# Side-chain preferences of a minibinder at the strand edges of FrlR

The starting design was a 72-residue minibinder that sat against the strands of FrlR, a DNA-binding transcriptional regulator from Bacillota. All structures and binding effects described here were predicted by computation, and none was measured.

Target sequence (possibly a single domain): MVGIFDDKTFSSISTRLNASGINSYSKVINKSTFNGYSSISSKLNIPKDKEIFSLTRQRLNQNKEIIALEYFYTPKNLFPDIAEYDFSRVSLYDYMQKKNLKPSFFDRKLTIIPASNSLAEMLNVKKNHFVYCFEFIGFSKENQIVEYTKSYIDTSKIKFEYTLTK

Starting binder: MIENDRDTIATVQDPETGDYLVIRRKEDRIVIDRYRENEDGDLELIEEINLGPGEDFTLPSHPDFRVSVEED

The two are predicted to dock like this:
């Protein structure tokens, strides 16, 4: 079954998939801590010399097909112990909520693009296969940026529907 | 580069033509603007589609992408 997205609520991709009845799980591909990447630092609104925690995960369905590739970034100083957790088993947003820094709203950008060769390999799709590219900047209740996430989603596995309502 | 704002639903590159579709809300309708790169590398608006109540738009090369306006 292909899941359905709409844009009426601010929720994570995993929350939207679960609401659509799609059982999925995460596989951690990489985690690291770095600084000096000006594009990511700019999205997080932090100086370049501040450390960033990076988490890369694939999301798979019950048939072990890759649905999505997600790049998550957060200022390391907000979550000093974040690298100690296995986010294939621990909910990232539950962890962030226990720290009182779960995002409460997002700025979102959606582009739909053909997959490059490297992205196609990571998603196990053919080059030029369409993907949704979501970028999210997540804000706490206090309007502090707590995440930048870039998610690539296989369009053949997830329908996108948007309905303008009154 | 085409800028997205809070009224932008999606920006889509049409792989068959290379055109960029900017899909946005405007008041009670959805507007789809098609941009084509000219000889100078600038994007020119070549077509605008307005969706009113009960109308929809799908991406020609991928019908699983759909935007619509609620019927009255």
């Amino acid at each position: 079954m292909v899941g359905i997205f709409d844009d009426k609520t601010f929720s994570s991709i995993s929350t939207r998939l679960n609401a659509s009845g799609i059982n999925s799980y995460s596989k951690v591909i990489n985690k690291s801590t770095f600084n000096g990447y000006s594009s990511i630092s700019s999205k997080l609104n932090i100086p370049k010399d501040k450390e960033i925690f990076s988490l890369t995960r694939q999301r798979l369905n019950q048939n072990k097909e890759i649905i999505a590739l997600e790049y998550f970034y957060t200022p390391k100083n907000l979550f000093p112990d974040i690298a100690e957790y296995d986010f294939s088993r621990v909910s990232l947003y539950d962890y962030m909520q226990k720290k009182n820094l779960k995002p409460s709203f997002f700025d979102r950008k959606l582009t739909i693009i053909p997959a490059s060769n490297s992205l196609a390999e990571m998603l196990n799709v053919k080059k030029n296969h369409f993907v949704y590219c979501f970028e999210f900047i997540g804000f706490s209740k206090e309007n502090q940026i707590v995440e930048y996430t870039k998610s690539y989603i296989d369009t053949s596995k997830i329908k996108f529907e948007y309905t303008l309502t009154k | 580069m085409i800028e997205n704002d809070r009224d932008t639903i999606a920006t889509v590159q049409d792989p068959e033509t290379g055109d960029y579709l900017v899909i946005r809300r405007k008041e009670d309708r959805i507007v789809i603007d098609r941009y084509r790169e000219n000889e100078d590398g600038d994007l020119e608006l070549i077509e605008e589609i307005n969706l009113g109540p009960g109308e929809d738009f799908t991406l020609p090369s991928h019908p699983d992408f759909r935007v619509s306006v609620e019927e009255d």

Two binder strands paired with the target through backbone hydrogen bonds. Strand 1 ran beside target L110 and I112, while strand 6 followed target F160, Y162 and L164. Between them, binder I9, A10, V12 and F65 covered hydrophobic target side chains. At the margins, binder P15, L59 and H62 lay against target F130, and binder R6 formed a salt bridge with target D107.

Each step made one or more replacements in the binder and was compared with the parent sequence, the best design up to that point.

## 1. Positions 4, 64, 65 and 68

The first step combined N4→D/D64→G/F65→M/S68→N. Loop residues N4 and D64 had rested on target K109 and K159, respectively. In strand 6, F65 had covered target I112 and F160, and S68 had hydrogen-bonded to target T163.

Predicted affinity fell sharply. M65 and N68 kept their partners, but D4 and G64 left the lysines, and strand 1 lost its backbone bonds to target I112. Looser packing may have contributed, although no single replacement could be blamed.

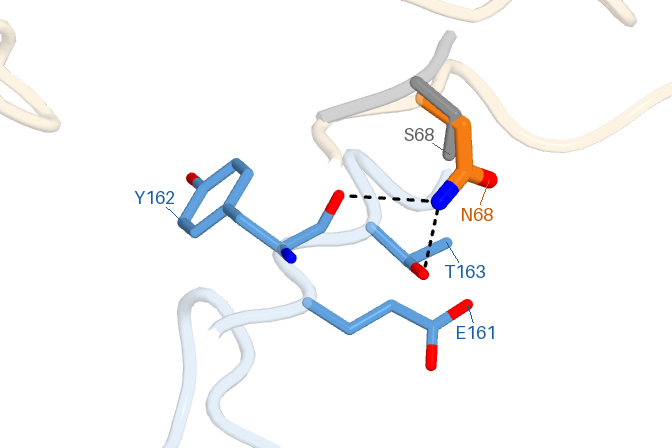
S68→N beside target E161, Y162 and T163, with the old side chain gray, the new one orange and target residues blue. The close-ups each come from a single predicted structure, whose polar contacts are dashed; the text goes by what most predictions agree on, which may be fewer bonds.

## 2. Position 67

V67→F enlarged a strand 6 residue that had only grazed target F160 and Y162. The variant scored far below the parent sequence. The ring packed against both aromatics, but binder I9 lost target F160 and binder Q13 lost its bond to target I112. The extra bulk probably crowded strand 1.

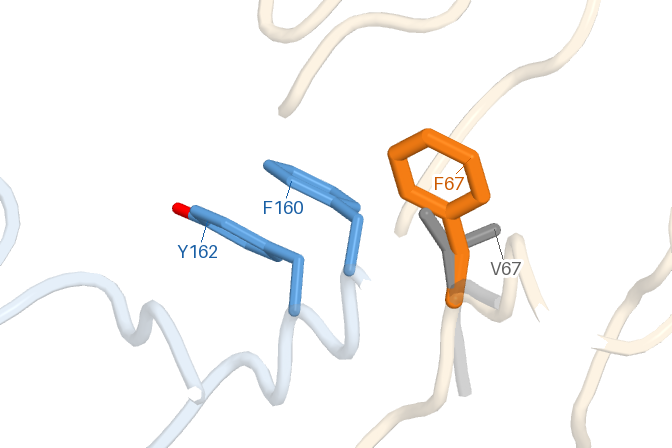
V67→F with target F160 and Y162.

## 3. Positions 11, 12, 30 and 59

T11→S/V12→K/I30→M/L59→F came next. T11 had paired with target L110 and I112, V12 had packed on target I112, I30 on target Y162 and L164, and L59 on target F130.

The predicted loss was large, and the binder could not be placed reliably. A lysine facing hydrophobic target I112 was one plausible cause among the four changes.

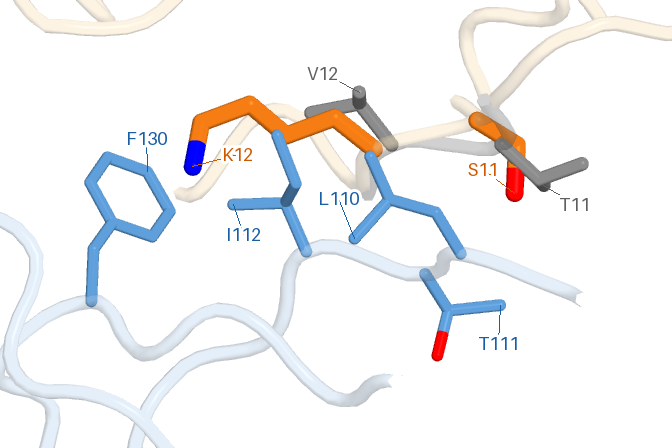
T11→S/V12→K, overlaid on the parent pose, with target L110, T111, I112 and F130.

## 4. Positions 9, 11, 25 and 30

I9→Y/T11→K/R25→I/I30→Y altered the strand-pairing T11 and the residues covering target F160 and Y162 (I9), L164 (R25), and Y162 and L164 (I30). Predicted binding was greatly reduced, with no dependable pose. Two added tyrosines may have overfilled the space around target Y162, though neither was tried alone.

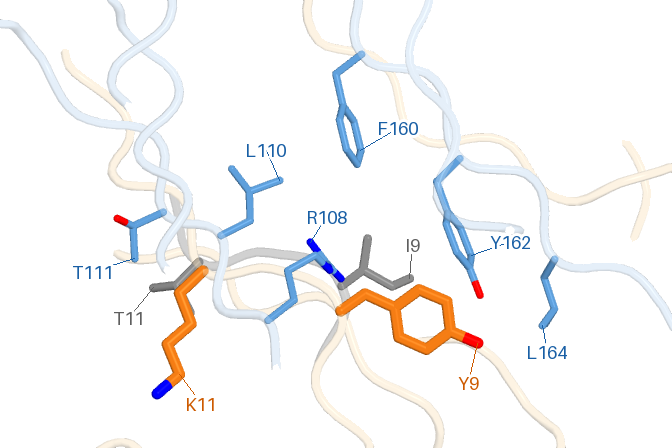
I9→Y/T11→K, overlaid on the parent pose, near target R108, L110, F160 and Y162.

## 5. Position 25

R25→D reversed the charge of a strand 2 residue that had leaned on target L164. Predicted affinity rose, and the replacement was carried forward. D25 packed against target Y162 and hydrogen-bonded to it. A short carboxylate is a good acceptor for a tyrosine hydroxyl, and this likely served better than an arginine lying on leucine.

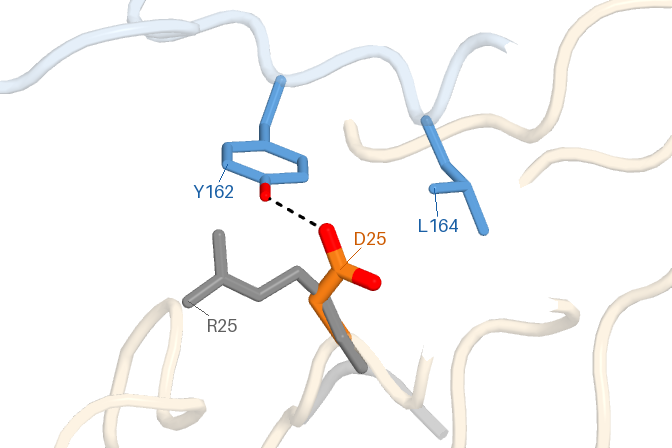
R25→D with target Y162 and L164.

## 6. Positions 9, 10, 25 and 28

This step introduced I9→L/A10→G/D25→S/D28→F. I9 had contacted target R108, F160 and Y162, A10 had rested on target L110, D25 had bonded to target Y162, and loop residue D28 had brushed target L164.

The variant scored far below its parent and had no credible placement. Glycine may have destabilized strand 1, or serine may have failed to reach the tyrosine.

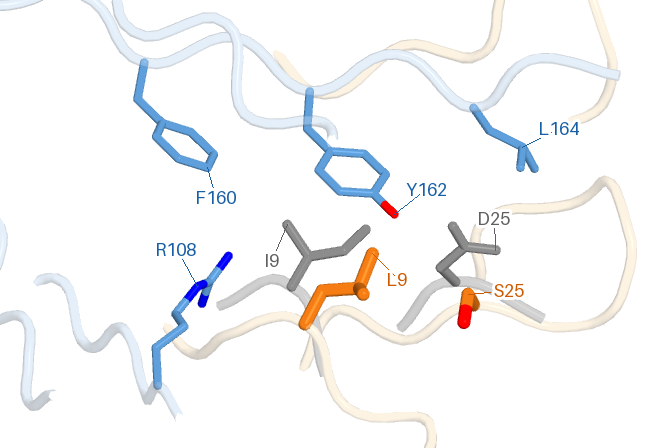
I9→L/D25→S, overlaid on the parent pose, with target R108, F160, Y162 and L164.

## 7. Position 28

D28→L put a hydrophobic residue where aspartate had lightly touched target L164. Predicted binding was essentially unchanged, and the parent sequence was retained. Leucine made the same marginal contact, suggesting that this position was too peripheral to matter much.

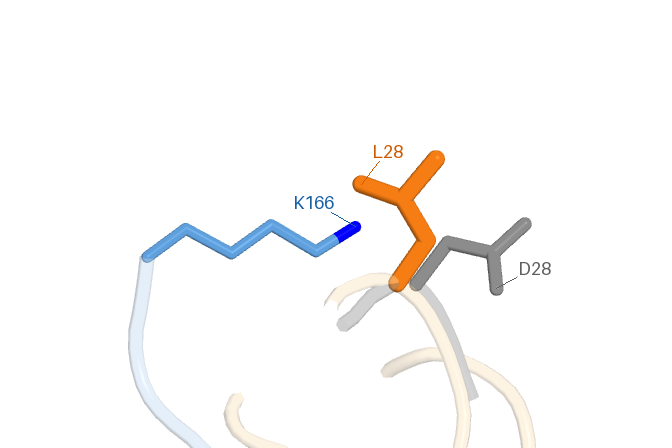
D28→L with target K166.

## 8. Position 70

E70→K changed the residue just beyond strand 6, which had paired with target L164, packed on target T165 and hydrogen-bonded to the backbone of target K166. The replacement was expected to reduce affinity greatly.

K70 kept the L164 and T165 contacts but lost the K166 bond, and binder Q13 came unpaired from target I112. A positive charge was probably unwelcome near the target's terminal lysine.

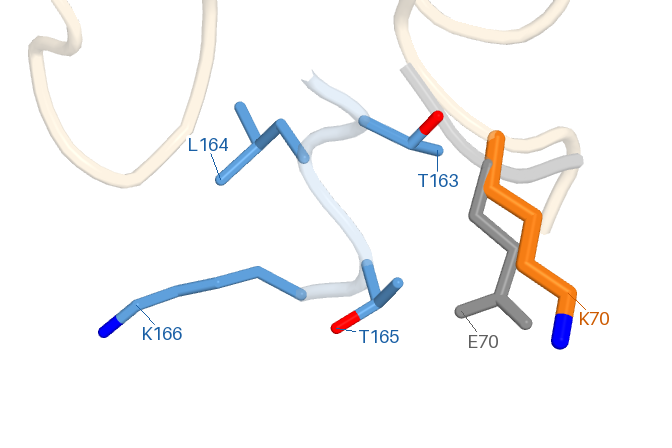
E70→K beside target T163, L164, T165 and K166.

## 9. Positions 25, 30, 67 and 70

D25→N/I30→V/V67→I/E70→S involved residues that had bonded to target Y162 (D25), packed on L164 (I30), skimmed Y162 (V67) and engaged L164 through K166 (E70). Predicted affinity dropped steeply, and the binding mode became uncertain. The changes were individually modest, but together they removed two acidic groups and reshaped the hydrophobic packing, either of which could have mattered.

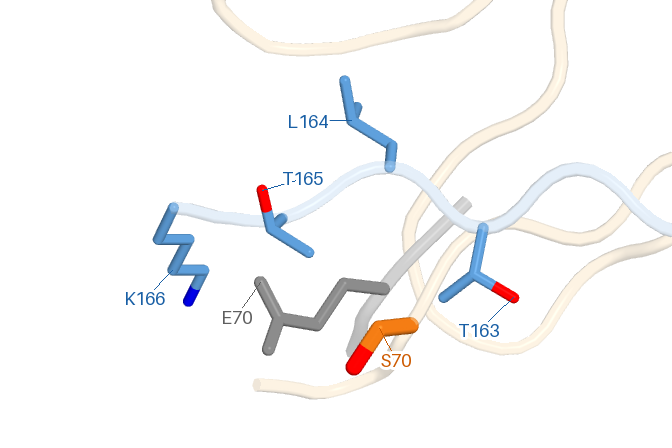
E70→S with target T163, L164, T165 and K166.

## 10. Positions 11, 13, 27 and 66

In T11→A/Q13→E/E27→N/R66→L, most of the original residues had paired through the backbone: T11 with target L110 and I112, Q13 with target I112, and R66 with target F160 and Y162. E27 had merely grazed target L164.

A large predicted loss followed, without a trustworthy pose. The earlier contacts did not explain it, although alanine forms strands less readily than threonine.

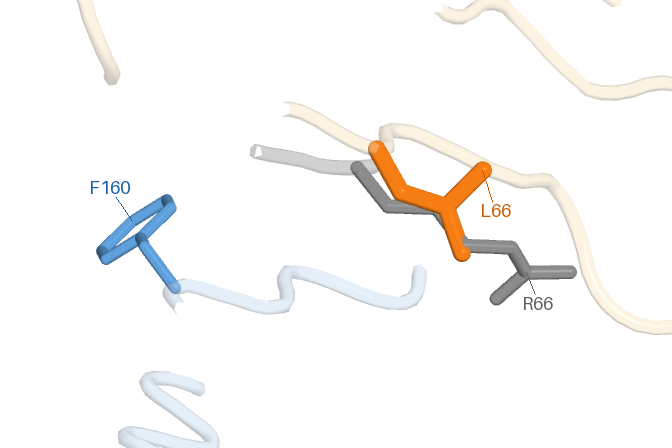
R66→L, overlaid on the parent pose, with target F160.

## 11. Position 9

I9→D altered a strand 1 residue that had packed on target F160 and Y162 and bonded through its backbone to target R108. Predicted binding was severely reduced, and no reliable complex emerged. Burying a carboxylate against aromatic rings was probably costly, indicating a need for a nonpolar side chain here.

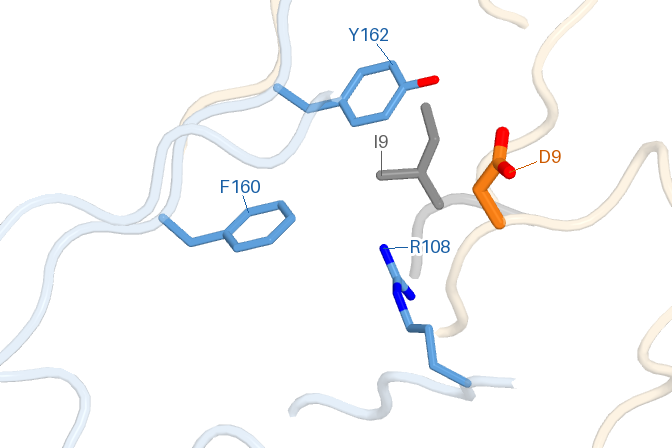
I9→D, overlaid on the parent pose, with target R108, F160 and Y162.

## 12. Position 11

T11→L exchanged the threonine whose backbone had paired with target L110 and I112. The result scored far below the parent sequence.

L11 packed on target T111 and kept the L110 bond, and binder H62 reached target I112, but binder positions 11 and 13 both lost their bonds to I112. The β-branched threonine may have held strand 1 in shape better than leucine.

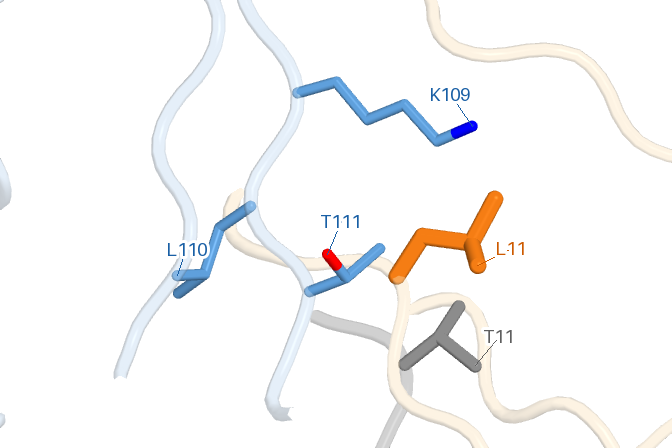
T11→L with target K109, L110 and T111.

## 13. Position 64

D64→W placed a large aromatic in the loop before strand 6. The aspartate had packed on target K159 and made backbone bonds to target Y132 and F160. Predicted binding was improved, and this variant became the parent sequence.

W64 preserved those contacts and also spread over target I112, F130, Y132 and T155. The indole apparently covered a largely nonpolar patch that aspartate had left open.

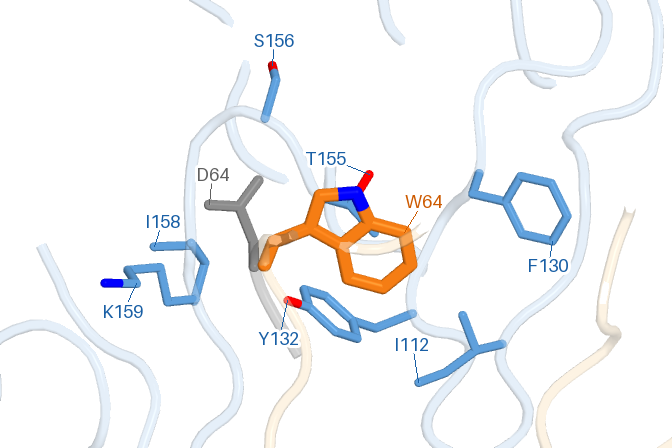
D64→W among target I112, F130, Y132, T155 and K159.

## 14. Positions 6, 15, 28 and 69

R6→H/P15→R/D28→S/V69→R followed. R6 had formed the salt bridge with target D107, P15 had lain on target F130, and D28 and V69 had met target L164, the former only faintly. Predicted affinity fell.

Both new arginines kept their predecessors' partners, but H6 made no lasting contact and binder S68 lost its bond to target T163. New packing by binder Q13 and V67 apparently did not compensate, though the salt bridge's share of the loss was not isolated.

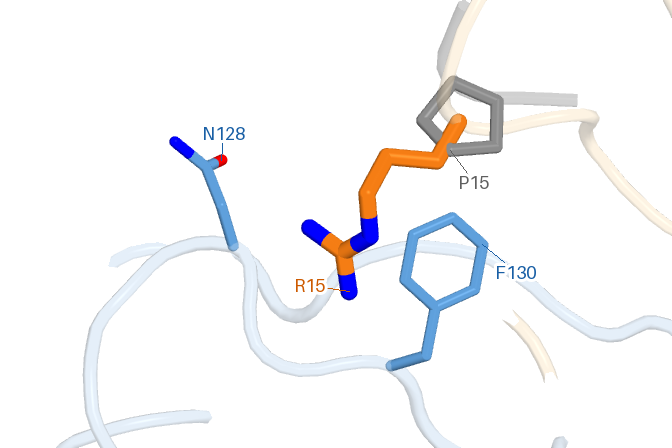
P15→R with target N128 and F130.

## 15. Positions 2, 28, 62 and 70

I2→L/D28→L/H62→F/E70→D affected the binder's loops. I2 had made no stable contact, D28 had brushed target L164, H62 had packed on target F130, and E70 had engaged target L164 and T165. The combination gave a predicted gain, and all four replacements were carried forward.

F62 covered target I112 as well as F130, D70 added packing on target T163, and binder N4 bonded to the backbone of target R108. L2 and L28 remained peripheral. The added contacts probably helped, but the credit could not be divided. Binder T11 and Q13 lost their bonds to target I112, so those bonds were not indispensable.

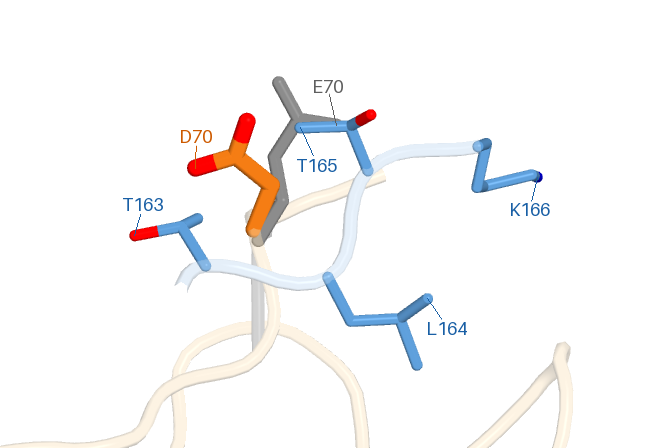
E70→D with target T163, L164, T165 and K166.

## 16. Positions 10, 25, 64 and 68

This step applied A10→I/D25→V/W64→R/S68→R. A10 had rested on target L110, D25 and S68 had bonded to target Y162 and T163, respectively, and W64 had covered the patch around target F130 and Y132. Predicted binding was much reduced.

The binder shifted, with strand 1 pairing to target R108 and L110 in a new register. I10 gained packing and R68 kept its bonds, but V25 left target Y162 and R64 packed only on target K159. Undoing two previously favorable replacements likely contributed, and the bulkier I10 may have displaced the strand.

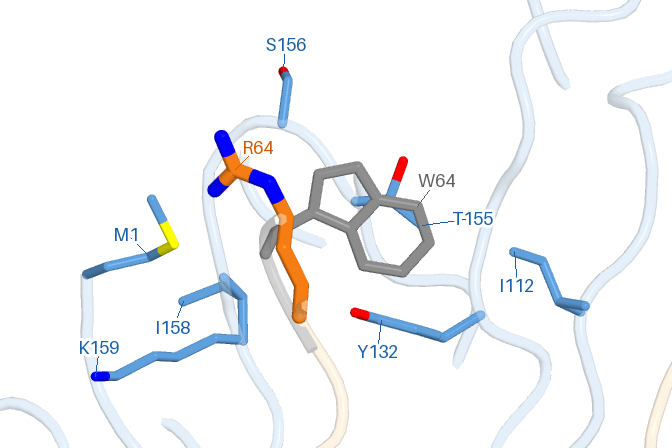
W64→R with target I112, Y132, T155 and K159.

## 17. Position 65

F65→Y added a hydroxyl to the ring that had packed on target I112 and F160. The variant scored far below its parent.

Y65 hydrogen-bonded to the target's D7 and also reached target L110 and Y132, while strand 1 regained its bonds to target I112. However, binder W64 lost target I112 and F130, and binder I9 lost target F160. Accommodating the polar group seemingly disturbed more valuable packing nearby.

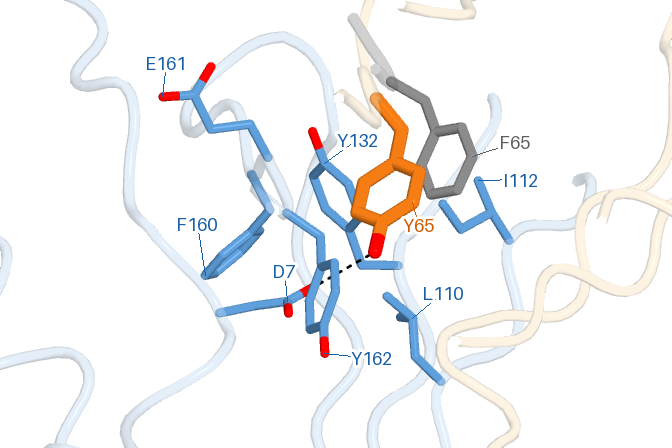
F65→Y with target D7, L110, I112, Y132 and F160.

## 18. Position 25

D25→P replaced the aspartate that had packed against and bonded to target Y162. Predicted affinity declined sharply. P25 scarcely reached target Y162 or L164, and binder D70 left target T163, although binder D72 gained a bond to target K166. Proline could not reproduce the tyrosine hydrogen bond and probably distorted strand 2.

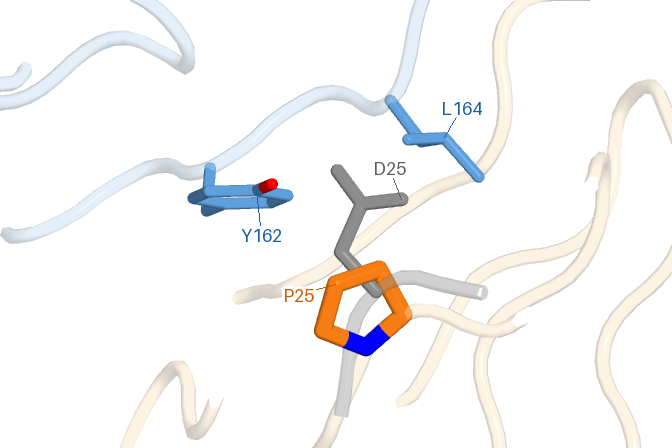
D25→P with target Y162 and L164.

## 19. Position 65

F65→Q substituted a flexible amide for the ring lying on target I112 and F160. The predicted loss was large, and the complex could not be modelled with confidence. As with tyrosine, a polar group seemed poorly suited to this hydrophobic site.

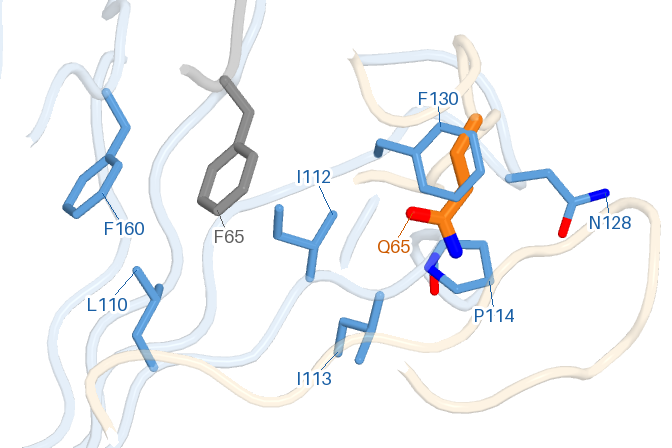
F65→Q, overlaid on the parent pose, near target L110, I112, F130 and F160.

## The final design and what the target favors

The best design was that of step 15, carrying I2→L/R25→D/D28→L/H62→F/D64→W/E70→D. It scored far above the starting design, and its interface was predicted with confidence.

Final binder: MLENDRDTIATVQDPETGDYLVIRDKELRIVIDRYRENEDGDLELIEEINLGPGEDFTLPSFPWFRVSVDED

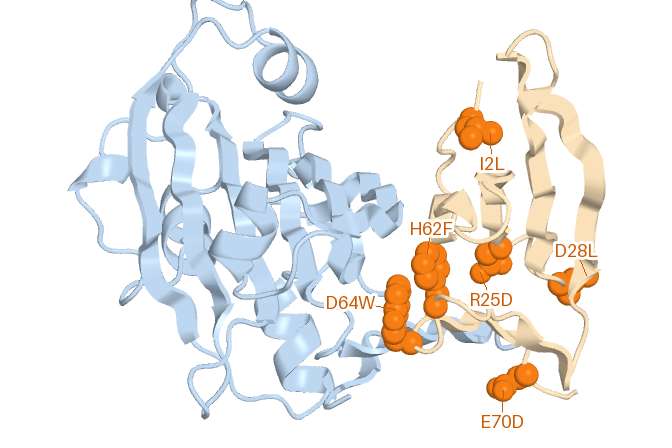
The final complex, with the target pale blue, the binder pale orange and side chains that differ from the start as orange spheres.

The predictions favored a binder that paired strand 6 with target F160, Y162 and L164, and strand 1 with target L110, with closely fitting nonpolar side chains between them. Isoleucine at binder position 9 and phenylalanine at 65 suited this core, and valine at 67 and threonine at 11 outperformed larger residues. Beside it, the patch formed by target I112, F130 and Y132 favored tryptophan at binder position 64. Phenylalanine at 62 was compatible with that patch, though never tested alone.

At the rim, the predictions favored aspartate at binder position 25 to bond with target Y162, and an acidic residue at 70. The salt bridge from binder R6 to target D107 appeared worth keeping, whereas position 28 tolerated either aspartate or leucine. The changes to avoid were polar groups at binder positions 9 and 65, extra bulk at 11 and 67, proline at 25 and positive charge at 70, along with any new contact made at the expense of the core packing.